Sequence variants of a minibinder against a cupin domain-containing protein

The target is a cupin domain-containing protein from Actinomycetes.

Target sequence: MVEKKAVVGSASALAEFRADSFCPKVLSATDLTKVMLVGMEDGQEIPLHTPGVELALAILEGAGEVWVGDGPHAVAAGDVVVIPAGTTRGVRARGGRLVFMNVVSPPPTAADHEVERRPWPVAGESSVS

Starting binder sequence: MEKPKNDKDFIRFLFKVIEEFEKSGKNDGKELMDLLYSYYKEYKKLNGLPPDKEEAIEYFTILI

Folding the sequences together gives this model.
Amino acid sequence: MVEKKAVVGSASALAEFRADSFCPKVLSATDLTKVMLVGMEDGQEIPLHTPGVELALAILEGAGEVWVGDGPHAVAAGDVVVIPAGTTRGVRARGGRLVFMNVVSPPPTAADHEVERRPWPVAGESSVS
Amino acid sequence: MEKPKNDKDFIRFLFKVIEEFEKSGKNDGKELMDLLYSYYKEYKKLNGLPPDKEEAIEYFTILI
């Protein structure tokens, strides 16, 4: 078993990005929490999902939206979001890169992700599917 | 990979992959995403279906 180590660093140095999807970097995974630093390029989306675990998230760089329950909330660097277990959530980057710290507790299992995912709603009638 | 019976079974498999990745001491996010995507593609191939990028990303919400 690998020893748990403390992590100290800057979000800008640690964040990773992919052209094709959001990119989570696991900073810590213990029996109590899972902590990730998530990098997103402009326009990328984390689809709406309804995990059975609690979430705390802090926006560290950029801006976008965080979906909570029944709708989106605009967020920017310095904003914090706390979302109870069983509440639908998602994240999207708008206007540039988005970097956030994402903490879930307890760490999820497959049972915590049984509610179906769905894409963010799109504006306009021609894009509704 | 043994052929998953359904999406729920595939998600269970992905959680095992994630756990093994984390236990190995790895933390490279790009490496993890590449690994999960490769298993997603195999899952689709075993079912005779083409991969779909948006669908793959929906499975990856289990990381968040």
């Amino acid at each position: 078993m690998v020893e748990k180590k403390a992590v100290v660093g800057s979000a800008s140095a640690l964040a990773e990005f992919r052209a094709d999807s959001f990119c989570p970097k696991v900073l810590s995974a213990t029996d109590l929490t899972k902590v990730m630093l998530v990098g997103m390029e402009d326009g990328q989306e984390i689809p709406l999902h309804t995990p059975g675990v609690e979430l705390a998230l802090a926006i560290l760089e950029g801006a976008g939206e965080v979906w909570v329950g029944d709708g989106p909330h605009a967020v920017a660097a310095g904003d914090v979001v706390v979302i109870p277990a069983g509440t639908t959530r998602g994240v999207r980057a708008r206007g540039g890169r988005l970097v956030f710290m994402n903490v879930v507790s307890p760490p999820p299992t497959a049972a915590d992700h049984e509610v179906e995912r769905r894409p963010w709603p799109v504006a306009g009638e021609s894009s509704v599917s | 990979m043994e052929k998953p019976k359904n999406d729920k079974d595939f998600i269970r498999f992905l959680f095992k992959v994630i756990e093994e990745f984390e236990k190995s001491g790895k933390n490279d996010g790009k490496e993890l995403m590449d690994l999960l995507y490769s298993y997603y593609k195999e899952y689709k191939k075993l079912n005779g279906l083409p991969p779909d990028k948006e669908e793959a990303i929906e499975y990856f919400t289990i990381l968040i």

All structures and binding effects described here are computed rather than measured.

The first candidate carries E22→S in helix 1, where the glutamate rests against target V26 and A29 and forms a salt bridge with target K34. When this swap is introduced, predicted binding weakens. Serine only grazes V26 and A29, so lost packing and charge pairing probably explain the decline. The starting design remains the template, meaning the best design so far.

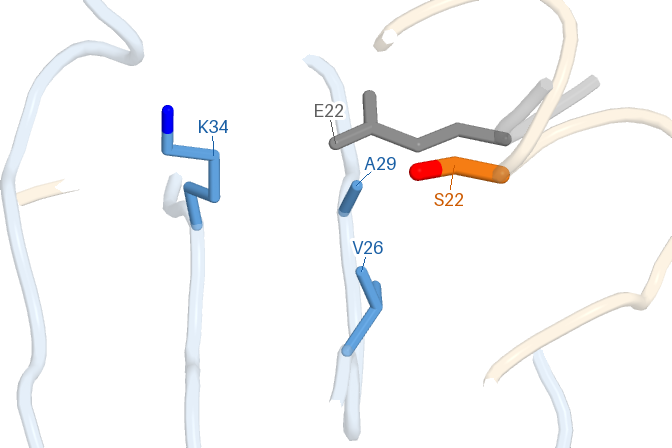
E22→S beside target V26, A29 and K34, with the old side chain in gray, the new one in orange and target residues in blue. These views use one predicted model apiece and draw its polar contacts as dashes; the text follows the consensus of the predictions, so the two can differ.

K8→Y replaces a helix 1 lysine that forms a salt bridge with target E114. Predicted affinity shows no real departure from the template, and the swap is dropped. Tyrosine lies against target A110, A111 and E114, perhaps making up for the lost charge pair.

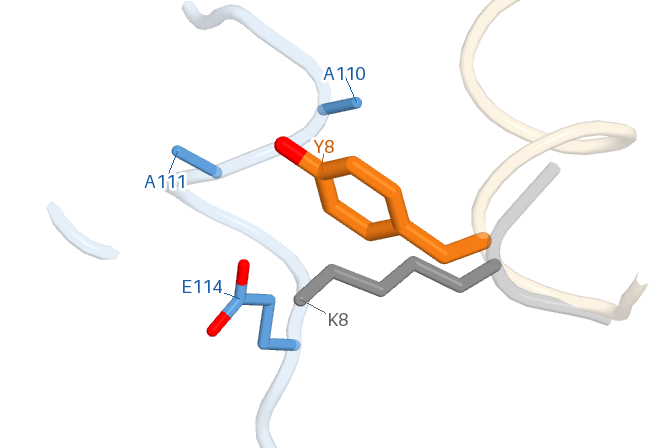
K8→Y with target A110, A111 and E114.

K8→I removes the same partner of target E114. Placed in the template, it hardly alters modelled binding and is not kept. Isoleucine touches E114 but cannot pair with its charge, suggesting that this salt bridge contributes little.

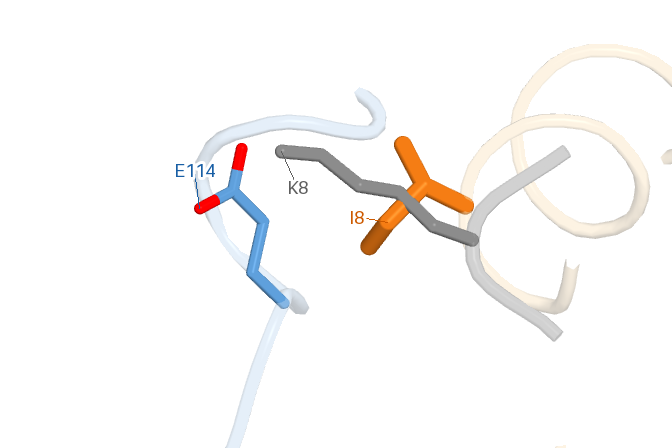
K8→I with target E114.

K30→N alters a helix 2 residue whose backbone hydrogen-bonds to target E16. In a word, the prediction is better, and this candidate becomes the template. Asparagine bonds to target E16 and R18 through both backbone and side chain, and also to the backbone of target F17. Binder N27 gains a bond to target K25. These bonds may help, but so may simply removing a long, positive side chain from beside R18.

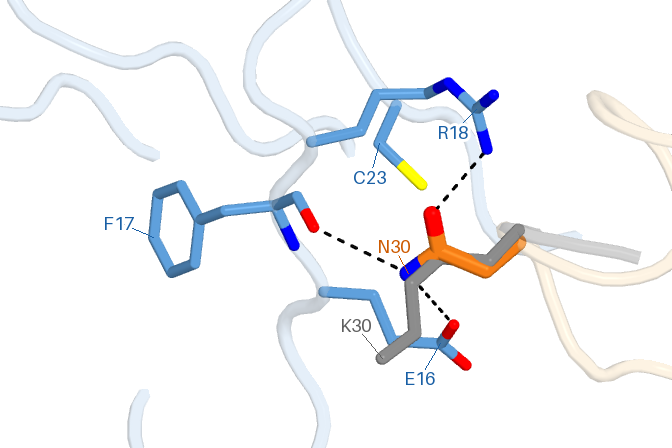
K30→N with target E16, F17, R18 and C23.

N27→G changes the loop residue whose backbone now bonds to target K25. With it installed, the design is expected to be an equivalent binder, so the template stands. Glycine makes a backbone-to-backbone bond with target V26 instead, apparently an even trade.

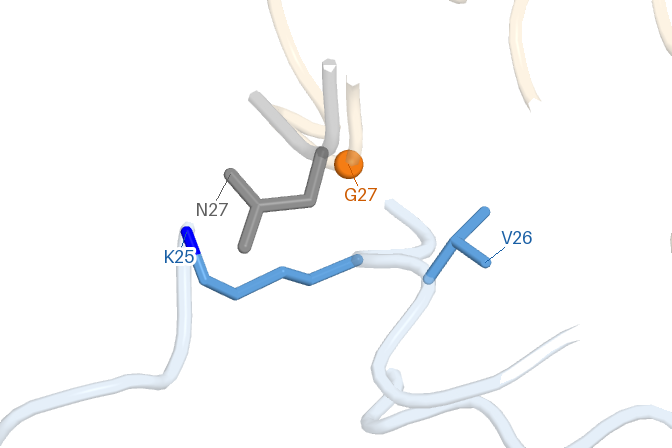
N27→G with target K25 and V26.

The next candidate combines R12→K, F15→L, G29→I and F60→G. In the template, R12 grazes target A110, F15 covers target P108, T109, A110 and H113, the G29 backbone bonds to target E16, and F60 leans on target F22. Together the swaps impair predicted binding, and none is kept. Although I29 adds packing on target E16, C23, P24 and K25, L15 retains only T109 and A110, and G60 scarcely reaches F22. Lost aromatic packing is a plausible cause, but no swap is isolated.

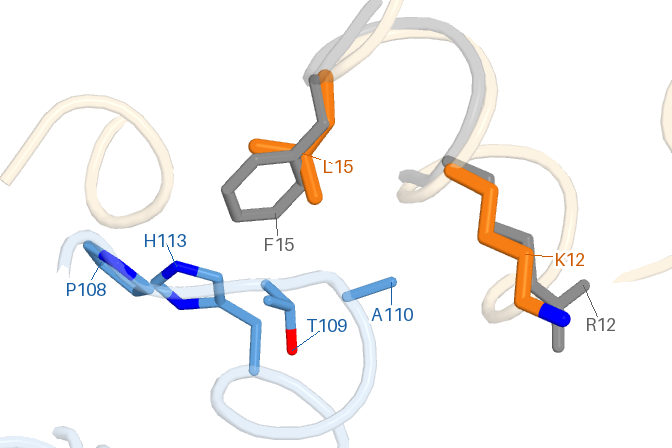
F15→L and R12→K with target P108, T109, A110 and H113.

N27→T returns to the loop asparagine bonded to target K25. When it enters the template, predicted binding improves, and the swap is carried forward. Threonine makes the same backbone bond to target V26 as glycine but also packs against that valine, while binder N30 gains contact with target C23. The comparison with glycine suggests that the benefit comes from fitting a small, branched side chain against a nonpolar neighbor.

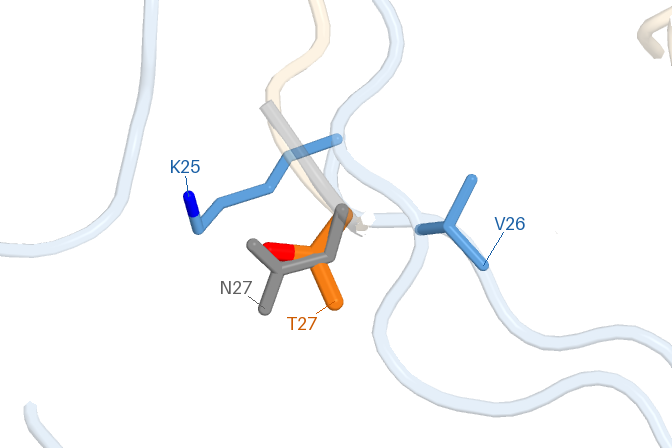
N27→T with target K25 and V26.

I11→V, N30→F, L32→A and I64→S are tried together. Binder I11 touches target A110, N30 bonds along target E16 to R18, and L32 brushes target P24 and V26. Binder I64 sits against target F22, I46 and N102. Predicted affinity falls far below that of the template, and the set is discarded. No reliable bound structure emerges, so contacts cannot explain the result. A bulky ring may not fit at position 30, and serine may forfeit nonpolar packing at 64, but both ideas are conjecture.

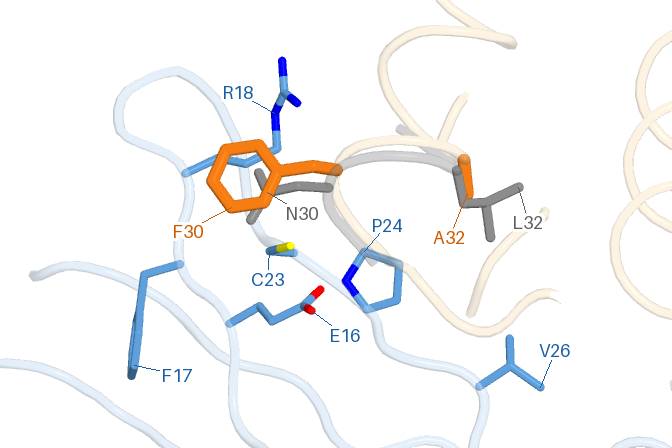
N30→F and L32→A with target E16, F17, R18, C23, P24 and V26.

Another candidate combines D28→S, I57→H, E58→L and I64→F. Binder D28 lies near the like-charged target E16, I57 meets target S21, F22 and P47, E58 meets target P47 and R117, and I64 meets target F22, I46 and N102. Swapped into the template, the set boosts modelled binding, and all four are retained.

S28 now hydrogen-bonds to target E16, and H57 keeps the earlier packing while bonding to the backbone of target D20, as binder Y37 also does. L58 extends its reach to target R118 and P119, and F64 settles among target F22, M36, V38, I46 and H49. Relief of charge repulsion and fuller occupation of a largely hydrophobic pocket could both contribute, though the credit cannot be divided.

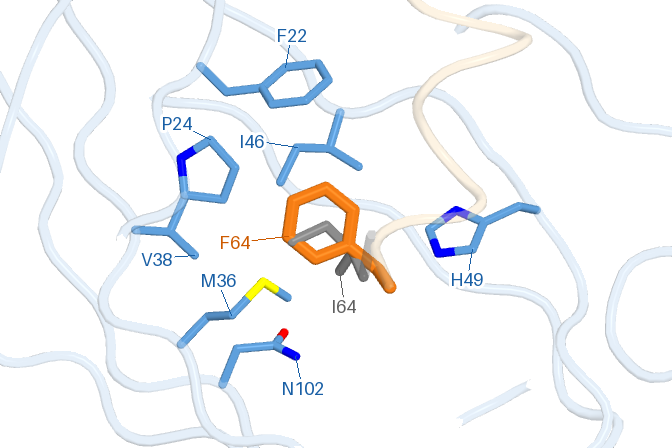
I64→F with target F22, P24, M36, V38, I46, H49 and N102.

K23→H replaces a helix 1 lysine in marginal contact with target V2. The predicted effect is best summed up as neutral, and the template is unchanged. Histidine only skims target V2 and K4, probably too lightly to matter.

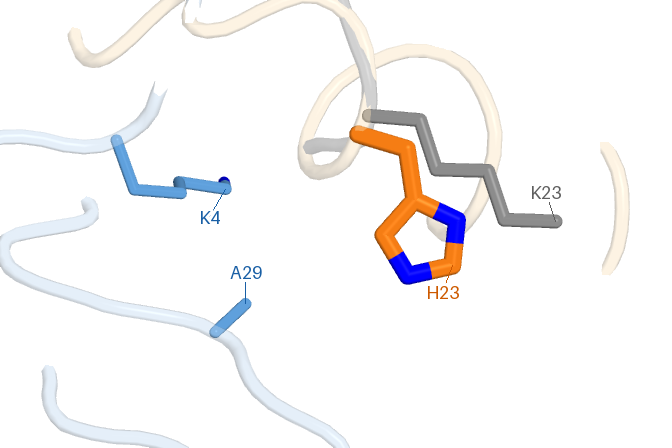
K23→H with target K4 and A29.

L32→F enlarges a helix 2 residue that just reaches target P24 and V26. With this swap, the design is predicted to be an inferior binder, so leucine stays. The ring packs against V26, but binder T27 loses its backbone bond to that residue, and binder E22 and N30 lose packing on target K34 and C23, respectively. The added bulk seems to displace neighboring contacts.

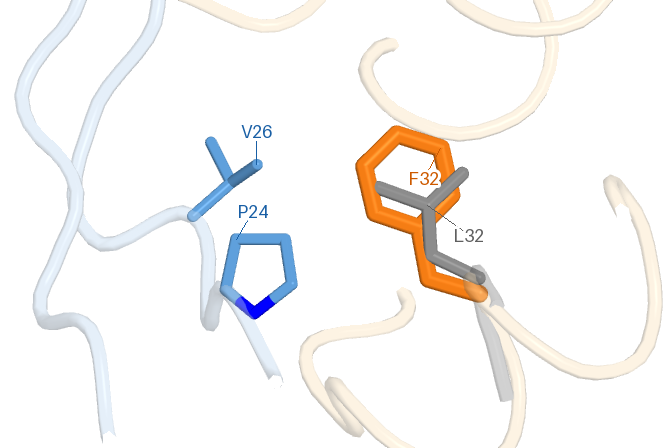
L32→F with target P24 and V26.

L63→V shortens a helix 3 residue whose backbone bonds to target K34. The swap does not appreciably move predicted binding and is set aside. Valine adds contact with target P24 and preserves the backbone bond, which may be why either side chain serves.

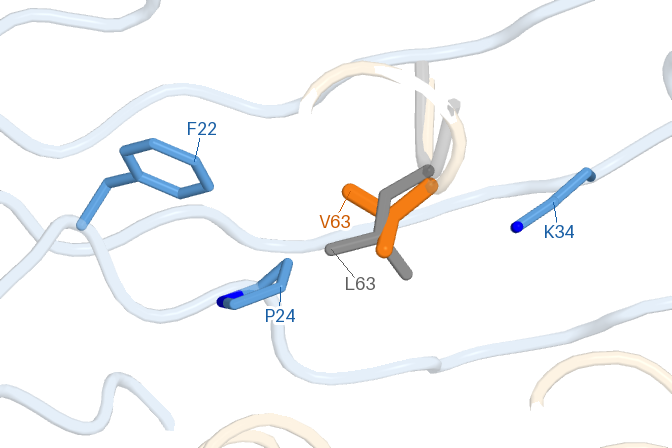
L63→V with target F22, P24 and K34.

N30→G removes the side chain that bonds to target E16, F17 and R18 and touches target C23. When it is introduced, computed binding is essentially unchanged, and the template keeps asparagine. Glycine retains the backbone bonds to E16 and R18. The side-chain bonds thus appear dispensable in this template, and the earlier gain at this position may owe more to losing lysine and letting the backbone approach.

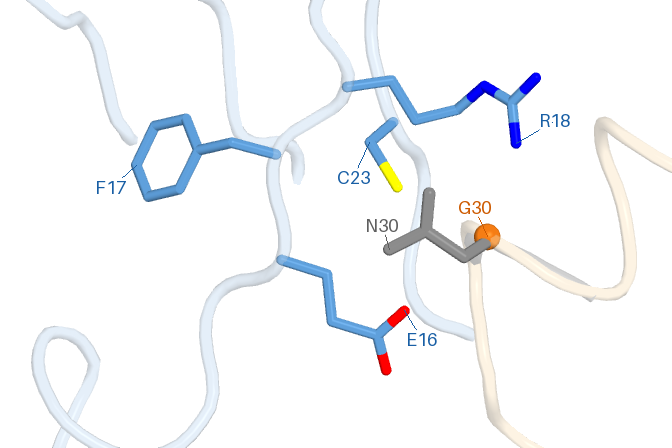
N30→G with target E16, F17, R18 and C23.

H57→L replaces the histidine that bonds to the backbone of target D20 and lies on target S21, F22 and P47. Predicted affinity stays level with the template, which keeps histidine. Leucine preserves the packing, while both position 57 and binder Y37 lose their bonds to D20, suggesting that those bonds add little.

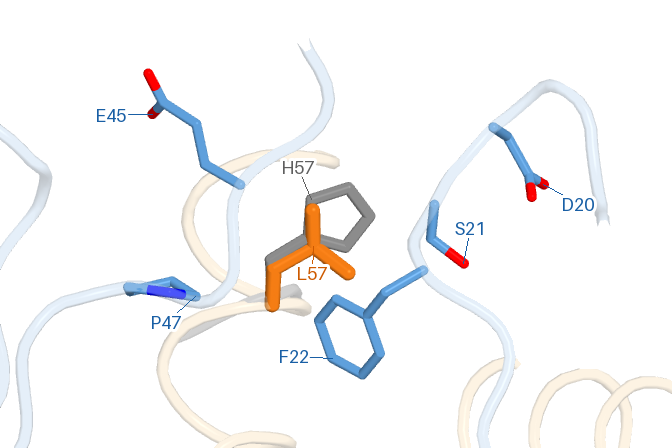
H57→L with target D20, S21, F22, E45 and P47.

K23→L revisits the lysine that grazes target V2. Placed in the template, it leaves modelled binding about the same and is not adopted. Leucine makes equally faint contact, consistent with a position at the fringe of the interface.

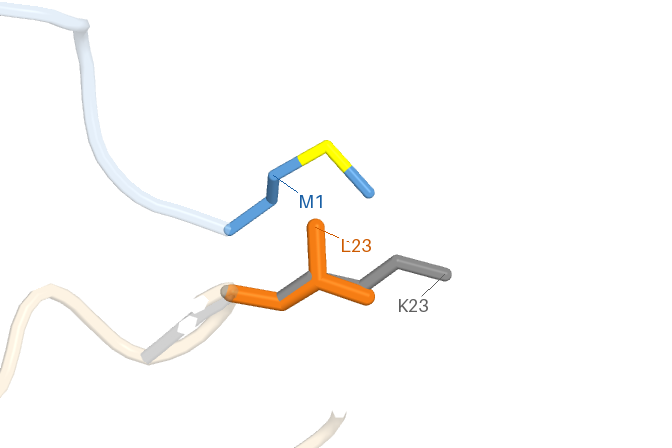
K23→L with target M1.

I18→Q, L58→V, Y59→W and F60→M are introduced as a group. Binder I18 and Y59 lightly touch target K34 and R117, respectively, L58 spans target P47 and R117 to P119, and F60 rests on target F22. In a word, the prediction is worse, and the group is dropped. Q18 gains a hydrogen bond to K34 and M60 still meets F22, but V58 loses P47, R118 and the backbone bond to R117. Binder T27 also loses its bond to target V26. These losses may outweigh the gains, although no single swap can be blamed.

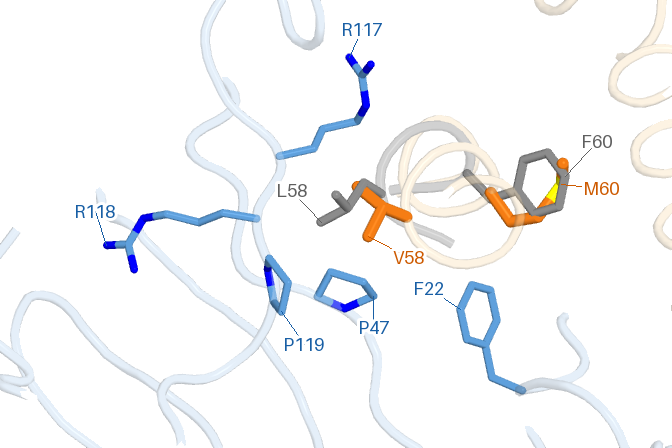
L58→V and F60→M with target F22, P47, R117, R118 and P119.

F60→E changes only the helix 3 ring that contacts target F22. With it installed, the design is expected to be a weaker binder, and phenylalanine is kept. Glutamate still reaches F22, but binder Y37 loses its contacts with target D20 and S21. A charged carboxylate is probably a poor substitute for a ring against this aromatic surface.

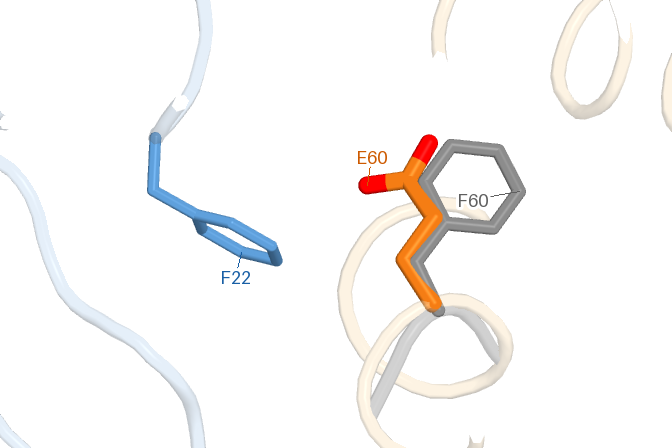
F60→E with target F22.

The best design overall carries N27→T, D28→S, K30→N, I57→H, E58→L and I64→F. It is predicted to bind far better than the starting design, and its interface is modelled with confidence.

Final binder sequence: MEKPKNDKDFIRFLFKVIEEFEKSGKTSGNELMDLLYSYYKEYKKLNGLPPDKEEAHLYFTILF

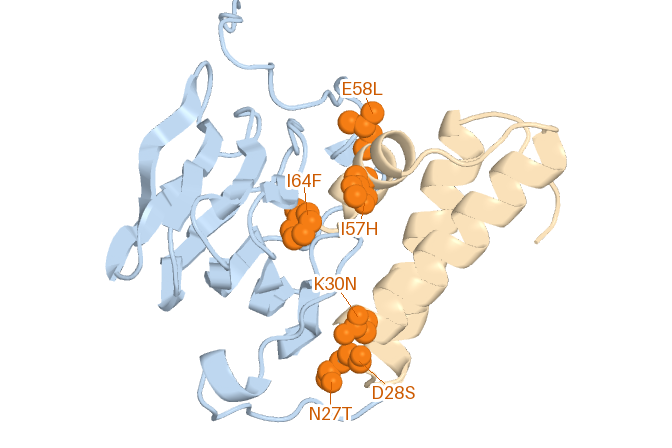
The final complex, with the target in pale blue, the binder in pale orange and side chains that differ from the start as orange spheres.

The predictions favor a binder that covers the target's nonpolar surface around F22 and P47. In the best design this takes an aromatic ring at position 60, histidine or leucine at 57, leucine at 58 and phenylalanine at 64, although the last two gain support only as part of a group. On helix 1, the predictions favor glutamate at 22 for pairing with target K34, and probably a ring at 15 over target P108 to A110 and H113.

Around the start of helix 2, they favor compact residues that let the binder backbone hydrogen-bond to the target: threonine at 27, asparagine or glycine at 30, and possibly an uncharged residue at 28 beside target E16. Binder positions 8, 23 and 63 tolerate the swaps tried without predicted benefit. The features to avoid are serine at 22, lysine at 30, a bulky ring at 32 and a negative charge at 60.